# Shaping a nanobody against ISD11

The target is protein ISD11 from Hanseniaspora: MSAAAKTVLNTSKHLNEQTISSLKASYMNNIQLFTNYNFREYFKRKYSKEFDTLHKEFIANDASAVNHYYKLTEELRLIKRQTIINQLYKFDELIVESK

The starting nanobody, numbered sequentially along its chain, is: QVKLQESGGGLVQPGESLTLSCAVSVRSFSSYIMGWYRQAPGKQREMVASILGVGLAFYLDSVKGRFTVSRDNTKNTVKLQMNSLKPEDTAIYYCNANRFVGESDDDYWGQGTQVTVSS

Every structure and every effect on binding described here comes from computation rather than from an experiment.

## The binder loops around target Phe39 and Tyr89

What happens when the binder receives p.Ser31Lys and p.Phe100His? Its Ser31, in CDR1, rests against target Asn86 and Tyr89, with a backbone hydrogen bond to Asn86. Its Phe100, in CDR3, touches target Leu33, Phe34 and Asn86, with a backbone hydrogen bond to Thr35.

Computed binding goes down sharply, and the starting design remains the baseline, the best so far. The candidate has no reliable placement on the target. A long, charged lysine may fit poorly, or histidine may be too polar a substitute for phenylalanine.

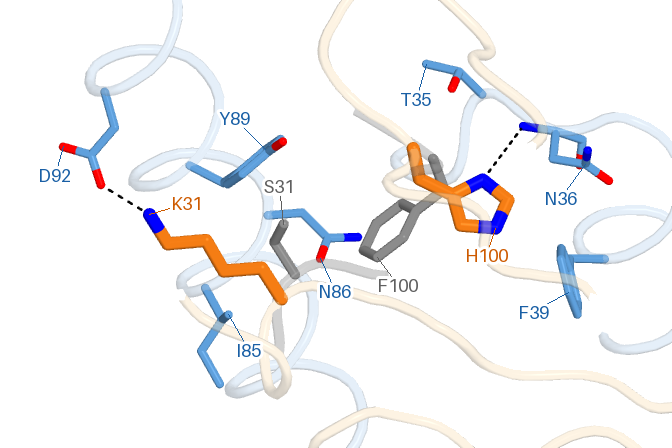
Binder p.Phe100His and p.Ser31Lys near target Thr35, Phe39, Asn86 and Tyr89, with old side chains gray, new ones orange and target residues blue. In every panel, a dashed line is a polar contact in that particular model; a bond that most other predictions lack is treated as absent in the text.

How does the binder respond to p.Ser50Asp with p.Arg99Val? Its Ser50, in CDR2, lies against target Phe39, while its Arg99 forms a salt bridge with target Glu93.

This candidate ranks far lower, and its position is uncertain. Valine cannot form that salt bridge, and aspartate would put a charge beside a nonpolar ring, so either could be responsible.

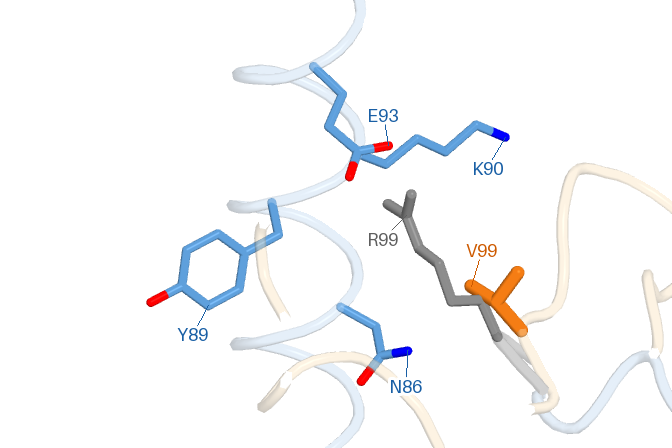
Binder p.Arg99Val, overlaid on the baseline pose, near target Tyr89, Lys90 and Glu93.

What follows from p.Ser28Ala, p.Leu56Met and p.Asp105Tyr, one in each binding loop? Binder Ser28 touches target Tyr89 and hydrogen-bonds to Glu93. Binder Leu56 sits against target Glu75, Leu78 and Ile79, and binder Asp105 hydrogen-bonds to the backbone and side chain of target Asn36.

The combination is predicted to be very harmful, and no dependable complex emerges. Losing the serine hydroxyl and the aspartate carboxylate may remove useful polar attachments.

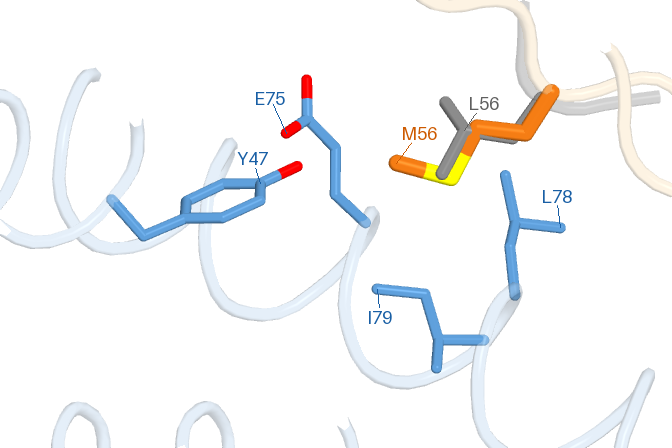
Binder p.Leu56Met beside target Tyr47, Glu75, Leu78 and Ile79.

## The target's Gln82 helix and Asn36 loop

Where do p.Val54Lys and p.Ser104Asp take the design? Binder Val54, in CDR2, nestles against Leu78, Arg81 and Gln82 on a target helix, with a backbone hydrogen bond to Gln82. Binder Ser104 only grazes target Thr35.

It scores far below the baseline and finds no convincing orientation. Lysine is the likelier cause, since it replaces a compact, well-packed side chain and would bring positive charge near target Arg81.

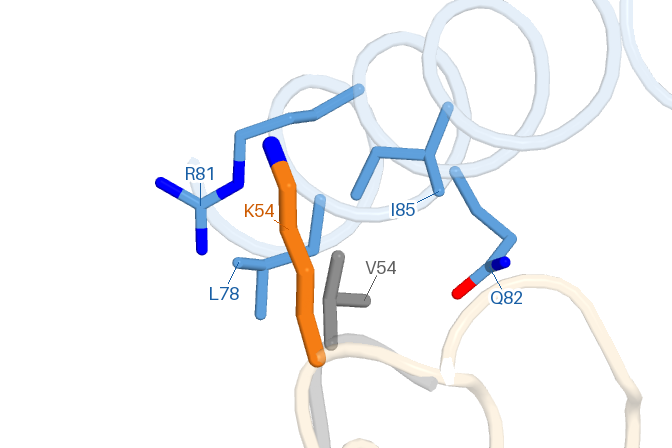
Binder p.Val54Lys, overlaid on the baseline pose, near target Leu78, Arg81 and Gln82.

What about p.Ser31Phe with p.Asn98Thr? Binder Ser31 is the small residue beside target Asn86 and Tyr89, and binder Asn98, in CDR3, touches target Asn36 and Phe39.

The modelled interface deteriorates severely, leaving no trustworthy contacts to inspect. The ring may crowd position 31, or branched threonine may fit poorly where asparagine sits.

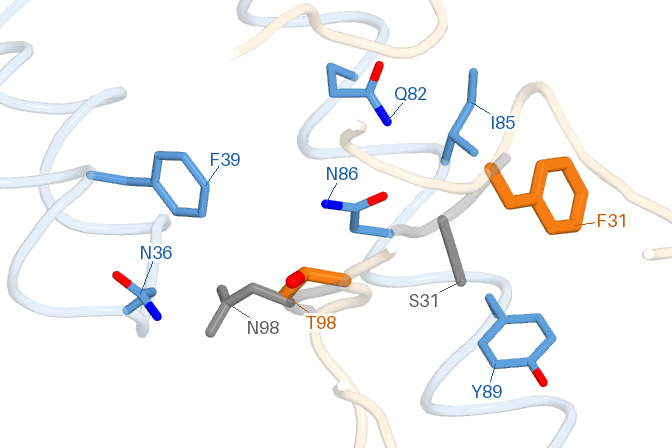
Binder p.Ser31Phe and p.Asn98Thr among target Asn36, Phe39, Asn86 and Tyr89.

How do p.Phe58Ser, p.Asn98Asp and p.Phe100Leu fare together? Binder Phe58, in CDR2, lies among target Tyr42, Phe43, Lys46 and Tyr47. Binder Asn98 meets target Asn36 and Phe39, while binder Phe100 reaches target Leu33, Phe34 and Asn86.

Computed binding drops steeply, with no settled arrangement of the partners. Removing a ring from an aromatic cluster is plausibly costly, as is adding charge beside target Phe39, but the effects cannot be separated.

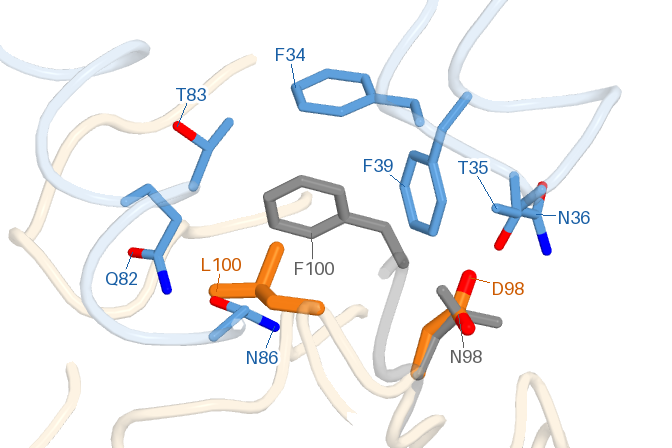
Binder p.Phe100Leu and p.Asn98Asp, overlaid on the baseline pose, near target Phe34, Asn36 and Phe39.

What do p.Ser30Asp, p.Val54Pro and p.Arg99Met do? Binder Ser30 and Val54 make backbone hydrogen bonds to target Gln82, and binder Arg99 pairs with target Glu93.

They are predicted to be strongly harmful, and the binder cannot be placed with confidence. Proline restricts the backbone and lacks an amide hydrogen, so it may disturb the loop at target Gln82. The charge changes could also contribute.

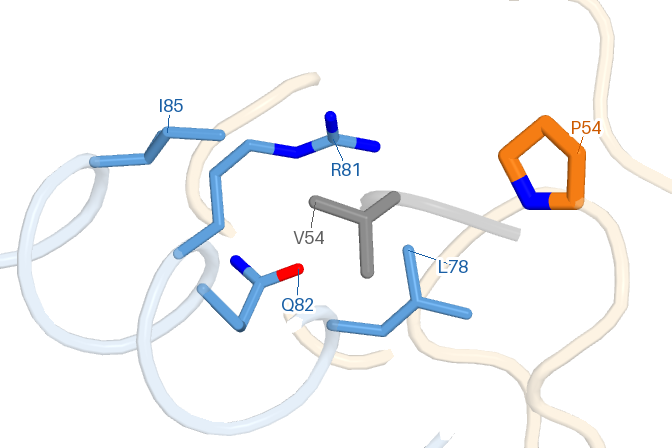
Binder p.Val54Pro, overlaid on the baseline pose, near target Leu78, Arg81 and Gln82.

Which way does the prediction move with p.Ser28Gly and p.Phe100Asn? Binder Ser28 contacts target Tyr89 and Glu93, and binder Phe100 lies against target Leu33, Phe34 and Asn86.

The candidate ranks lower. Binder Gly28 hardly reaches target Tyr89, while binder Asn100 touches target Phe34, Asn36 and Phe39 and bonds through its backbone to Thr35. Binder Ser31 and Asn98 lose their packing against target Asn86 and Asn36, respectively. A smaller residue can apparently occupy position 100, though its contacts may not repay these losses.

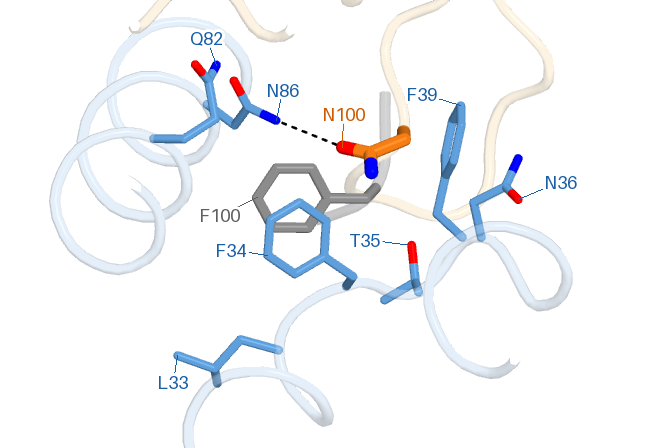
Binder p.Phe100Asn beside target Leu33, Phe34, Thr35, Asn36 and Phe39.

What comes of p.Val54Thr and p.Glu103Asp? Binder Val54 faces target Leu78, Arg81 and Gln82, whereas binder Glu103, in CDR3, has no lasting target contact.

The pair scores far below the baseline and yields no reliable complex. Threonine resembles valine in shape but trades a methyl for a hydroxyl, which suggests that nonpolar character matters here. An indirect effect of binder Asp103 remains possible.

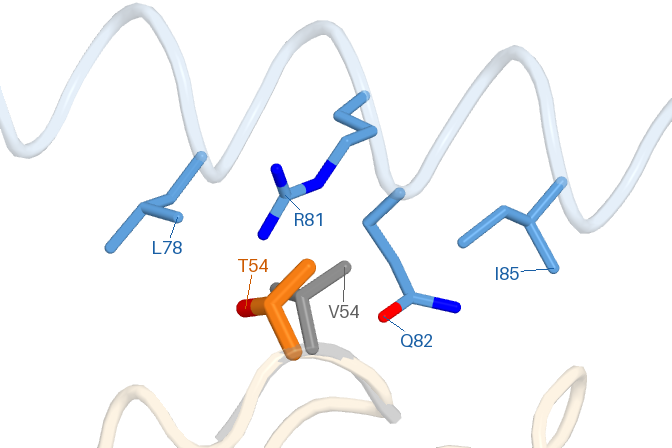
Binder p.Val54Thr, overlaid on the baseline pose, near target Leu78, Gln82 and Ile85.

## CDR1 and CDR3 between target Phe34 and Tyr89

How does the design take p.Ser31Thr with p.Ser104Leu? Binder Ser31 sits against target Asn86 and Tyr89, and binder Ser104 merely brushes target Thr35.

The modelled interface improves, and both replacements enter the baseline. Binder Thr31 keeps the contacts of serine, and binder Leu104 reaches target Tyr89. Binder Val101 gains packing against target Phe34 and Thr83, while binder Phe100 leaves target Leu33 and Asn86. Threonine may be small enough to fit where lysine and phenylalanine might not, though the gain could come from the altered CDR3 contacts.

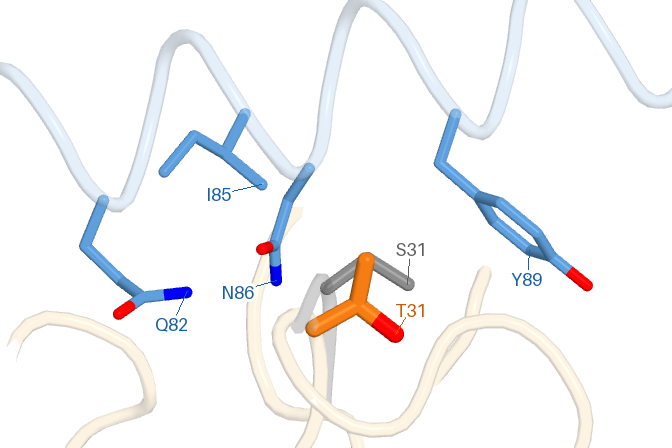
Binder p.Ser31Thr beside target Gln82, Ile85, Asn86 and Tyr89.

On this baseline, what is the effect of p.Val54Glu and p.Phe100Leu? Binder Val54 still meets target Leu78, Arg81 and Gln82. Binder Phe100 now touches target Phe34 and Gln82, with backbone hydrogen bonding to Thr35.

Computed binding goes far down, and the pose becomes uncertain. Glutamate might seem a partner for target Arg81, but the result fits a preference for compact, nonpolar valine. Leucine's share is unresolved.

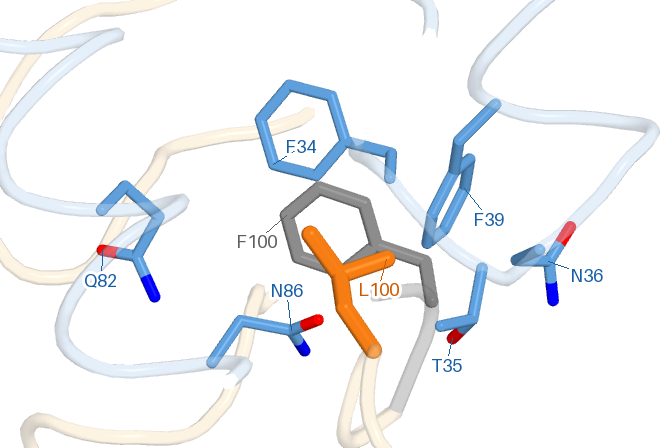
Binder p.Phe100Leu near target Phe34, Thr35, Phe39 and Gln82.

What if methionine enters through both p.Ser28Met and p.Asn98Met? In the baseline, binder Ser28 touches target Tyr89, and binder Asn98 rests on target Phe39.

The candidate ranks much lower. Binder Met28 lies against target Tyr89 and Glu93, but binder Met98 loses target Phe39 and only skims Asn36. Binder Val101 also parts from target Phe34. These losses point to position 98, where a longer side chain may unsettle CDR3.

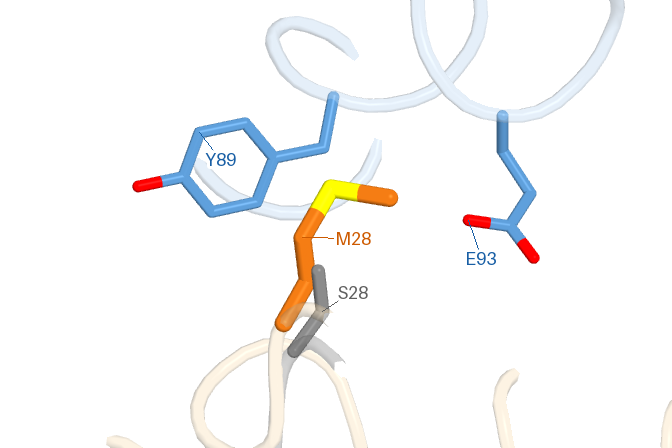
Binder p.Ser28Met beside target Tyr89 and Glu93.

Where does p.Ser28Phe with p.Phe100Leu land? Binder Ser28 contacts target Tyr89, while binder Phe100 meets target Phe34 and Gln82 and bonds through its backbone to Thr35.

It scores above the baseline, and both replacements are kept. Binder Phe28 rests against target Tyr89, and binder Leu100 against target Phe34 and Phe39, preserving the bonding to Thr35. Binder Val101 gains a backbone hydrogen bond to target Asn86 but leaves Thr83, and binder Thr31 loses its packing on target Asn86. Contact between aromatic rings may help at position 28. Leu100 also appears in much poorer candidates, so its companions seem to matter.

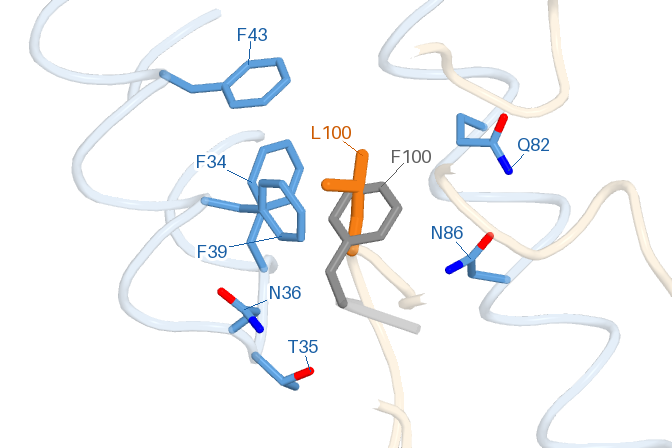
Binder p.Phe100Leu among target Phe34, Thr35, Phe39, Phe43 and Asn86.

## The target helices bearing Phe39 and Leu78

What results from p.Ile33Val, p.Leu56Val and p.Leu100Lys? Binder Ile33, in CDR1, touches target Phe39. Binder Leu56 spans target Glu75, Leu78 and Ile79, and binder Leu100 lies against target Phe34 and Phe39.

The modelled interface deteriorates greatly, with no credible placement. Burying lysine's charge among aromatic rings is a likely penalty, and valine at position 56 may fall short of the helix.

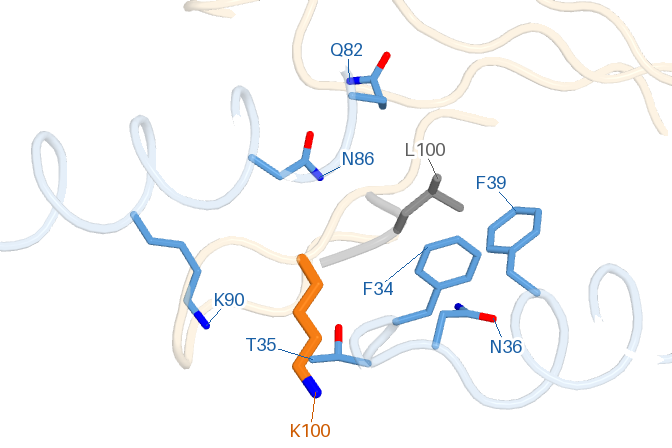
Binder p.Leu100Lys, overlaid on the baseline pose, near target Phe34, Phe39 and Gln82.

How do the leucines of p.Val54Leu and p.Arg99Leu behave? Binder Val54 adjoins target Leu78, Arg81 and Gln82, and binder Arg99 now lies against target Tyr89 and hydrogen-bonds to it.

Together they are predicted to be very harmful, and the complex is poorly defined. Leucine's side chain cannot supply arginine's hydrogen bond. At position 54 it remains nonpolar, so size and branching may matter there too.

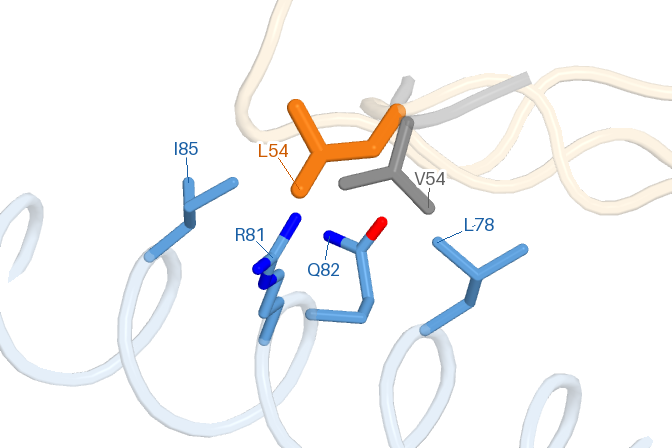
Binder p.Val54Leu beside target Leu78, Arg81, Gln82 and Ile85.

What happens with p.Ile33Val, p.Glu103Arg and p.Leu104Ser? Binder Ile33 rests on target Phe39, binder Glu103 just brushes target Lys90, and binder Leu104 no longer holds a steady target contact.

Computed binding goes up, and this candidate becomes the baseline. Binder Val33 retains target Phe39, binder Arg103 grazes target Glu93, and binder Ser104 has no lasting partner. Binder Leu100 gains backbone hydrogen bonds with target Asn36 and Asn86 while losing part of its bonding to Thr35, and binder Thr31 reaches target Ile85. The replaced residues' own contacts explain little. CDR3 may settle better, or the charge reversal may suit its surroundings.

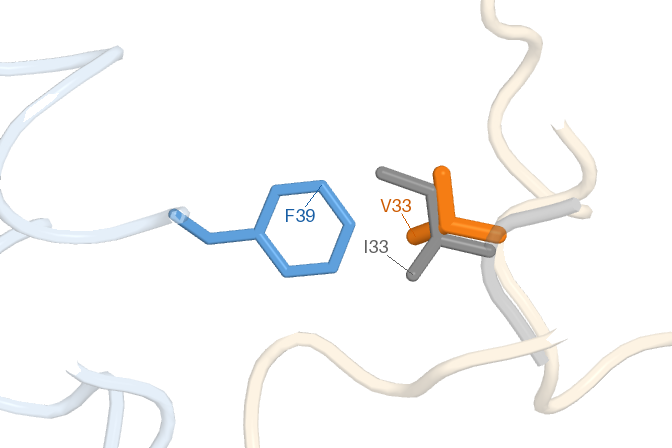
Binder p.Ile33Val beside target Phe39.

How does CDR2 respond to p.Leu56His and p.Phe58Leu? Binder Leu56 covers target Glu75, Leu78 and Ile79, and binder Phe58 sits among target Tyr42, Phe43, Lys46 and Tyr47.

The candidate scores far below the baseline. Binder His56 gains a hydrogen bond to target Tyr47 but loses Ile79, while binder Leu58 keeps its other neighbours but misses target Tyr47. The new polar contact apparently cannot make up for the lost packing.

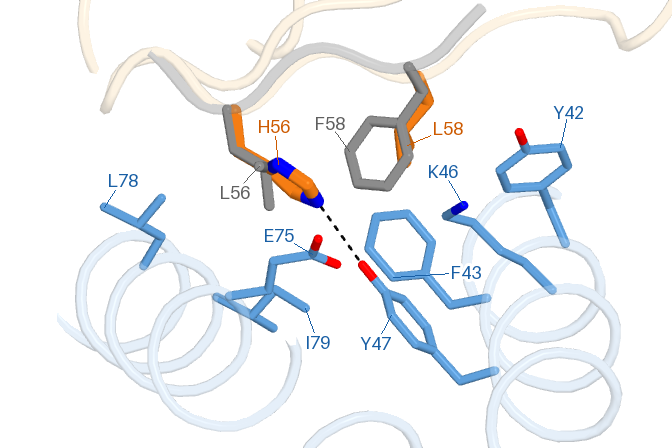
Binder p.Phe58Leu and p.Leu56His among target Tyr42, Phe43, Tyr47, Leu78 and Ile79.

## The interface as a whole

The best design carries p.Ser28Phe, p.Ser31Thr, p.Ile33Val, p.Phe100Leu and p.Glu103Arg, with serine restored at position 104. Its predicted binding ranks far above that of the start, and its sequence is: QVKLQESGGGLVQPGESLTLSCAVSVRFFSTYVMGWYRQAPGKQREMVASILGVGLAFYLDSVKGRFTVSRDNTKNTVKLQMNSLKPEDTAIYYCNANRLVGRSDDDYWGQGTQVTVSS

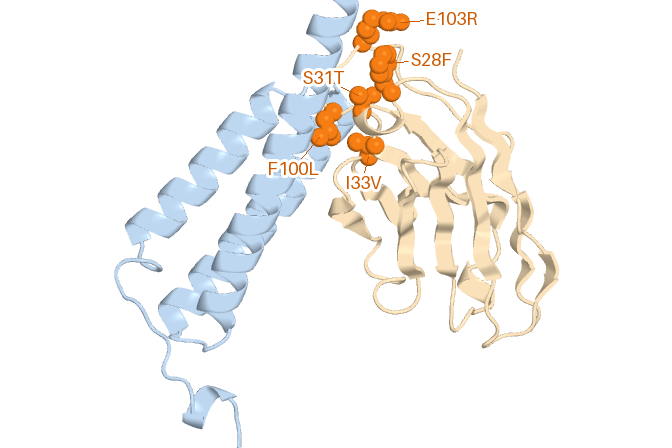
The final complex, with the target pale blue, the binder pale orange and side chains that differ from the start as orange spheres.

What does this target want from a binder? Every candidate combines replacements, so preferences at single positions are inferences. In CDR2, the predictions favor keeping compact, nonpolar Val54 against target Leu78, Arg81 and Gln82. They also favor binder Leu56 against target Leu78 and Ile79, and aromatic binder Phe58 among target Tyr42, Phe43 and Tyr47. The backbone at binder positions 30, 53 and 54 holds target Gln82.

In CDR1, the favored combination is an aromatic residue at 28 and a small one at 31, both against target Tyr89, with a branched nonpolar residue at 33 on target Phe39. In CDR3, it is Asn98 hydrogen-bonding to target Asn36, and binder Arg99 to target Tyr89. A leucine at binder position 100 sits among target Phe34, Phe39 and Phe43, while the surrounding backbone bonds to target Thr35, Asn36 and Asn86.

The predictions argue against bulk at binder position 31, charge at 50 or 100, and reduced nonpolar packing at 56 and 58. They also favor leaving binder Val54, Asn98 and Arg99 alone, since every candidate that replaces one of them ranks far lower.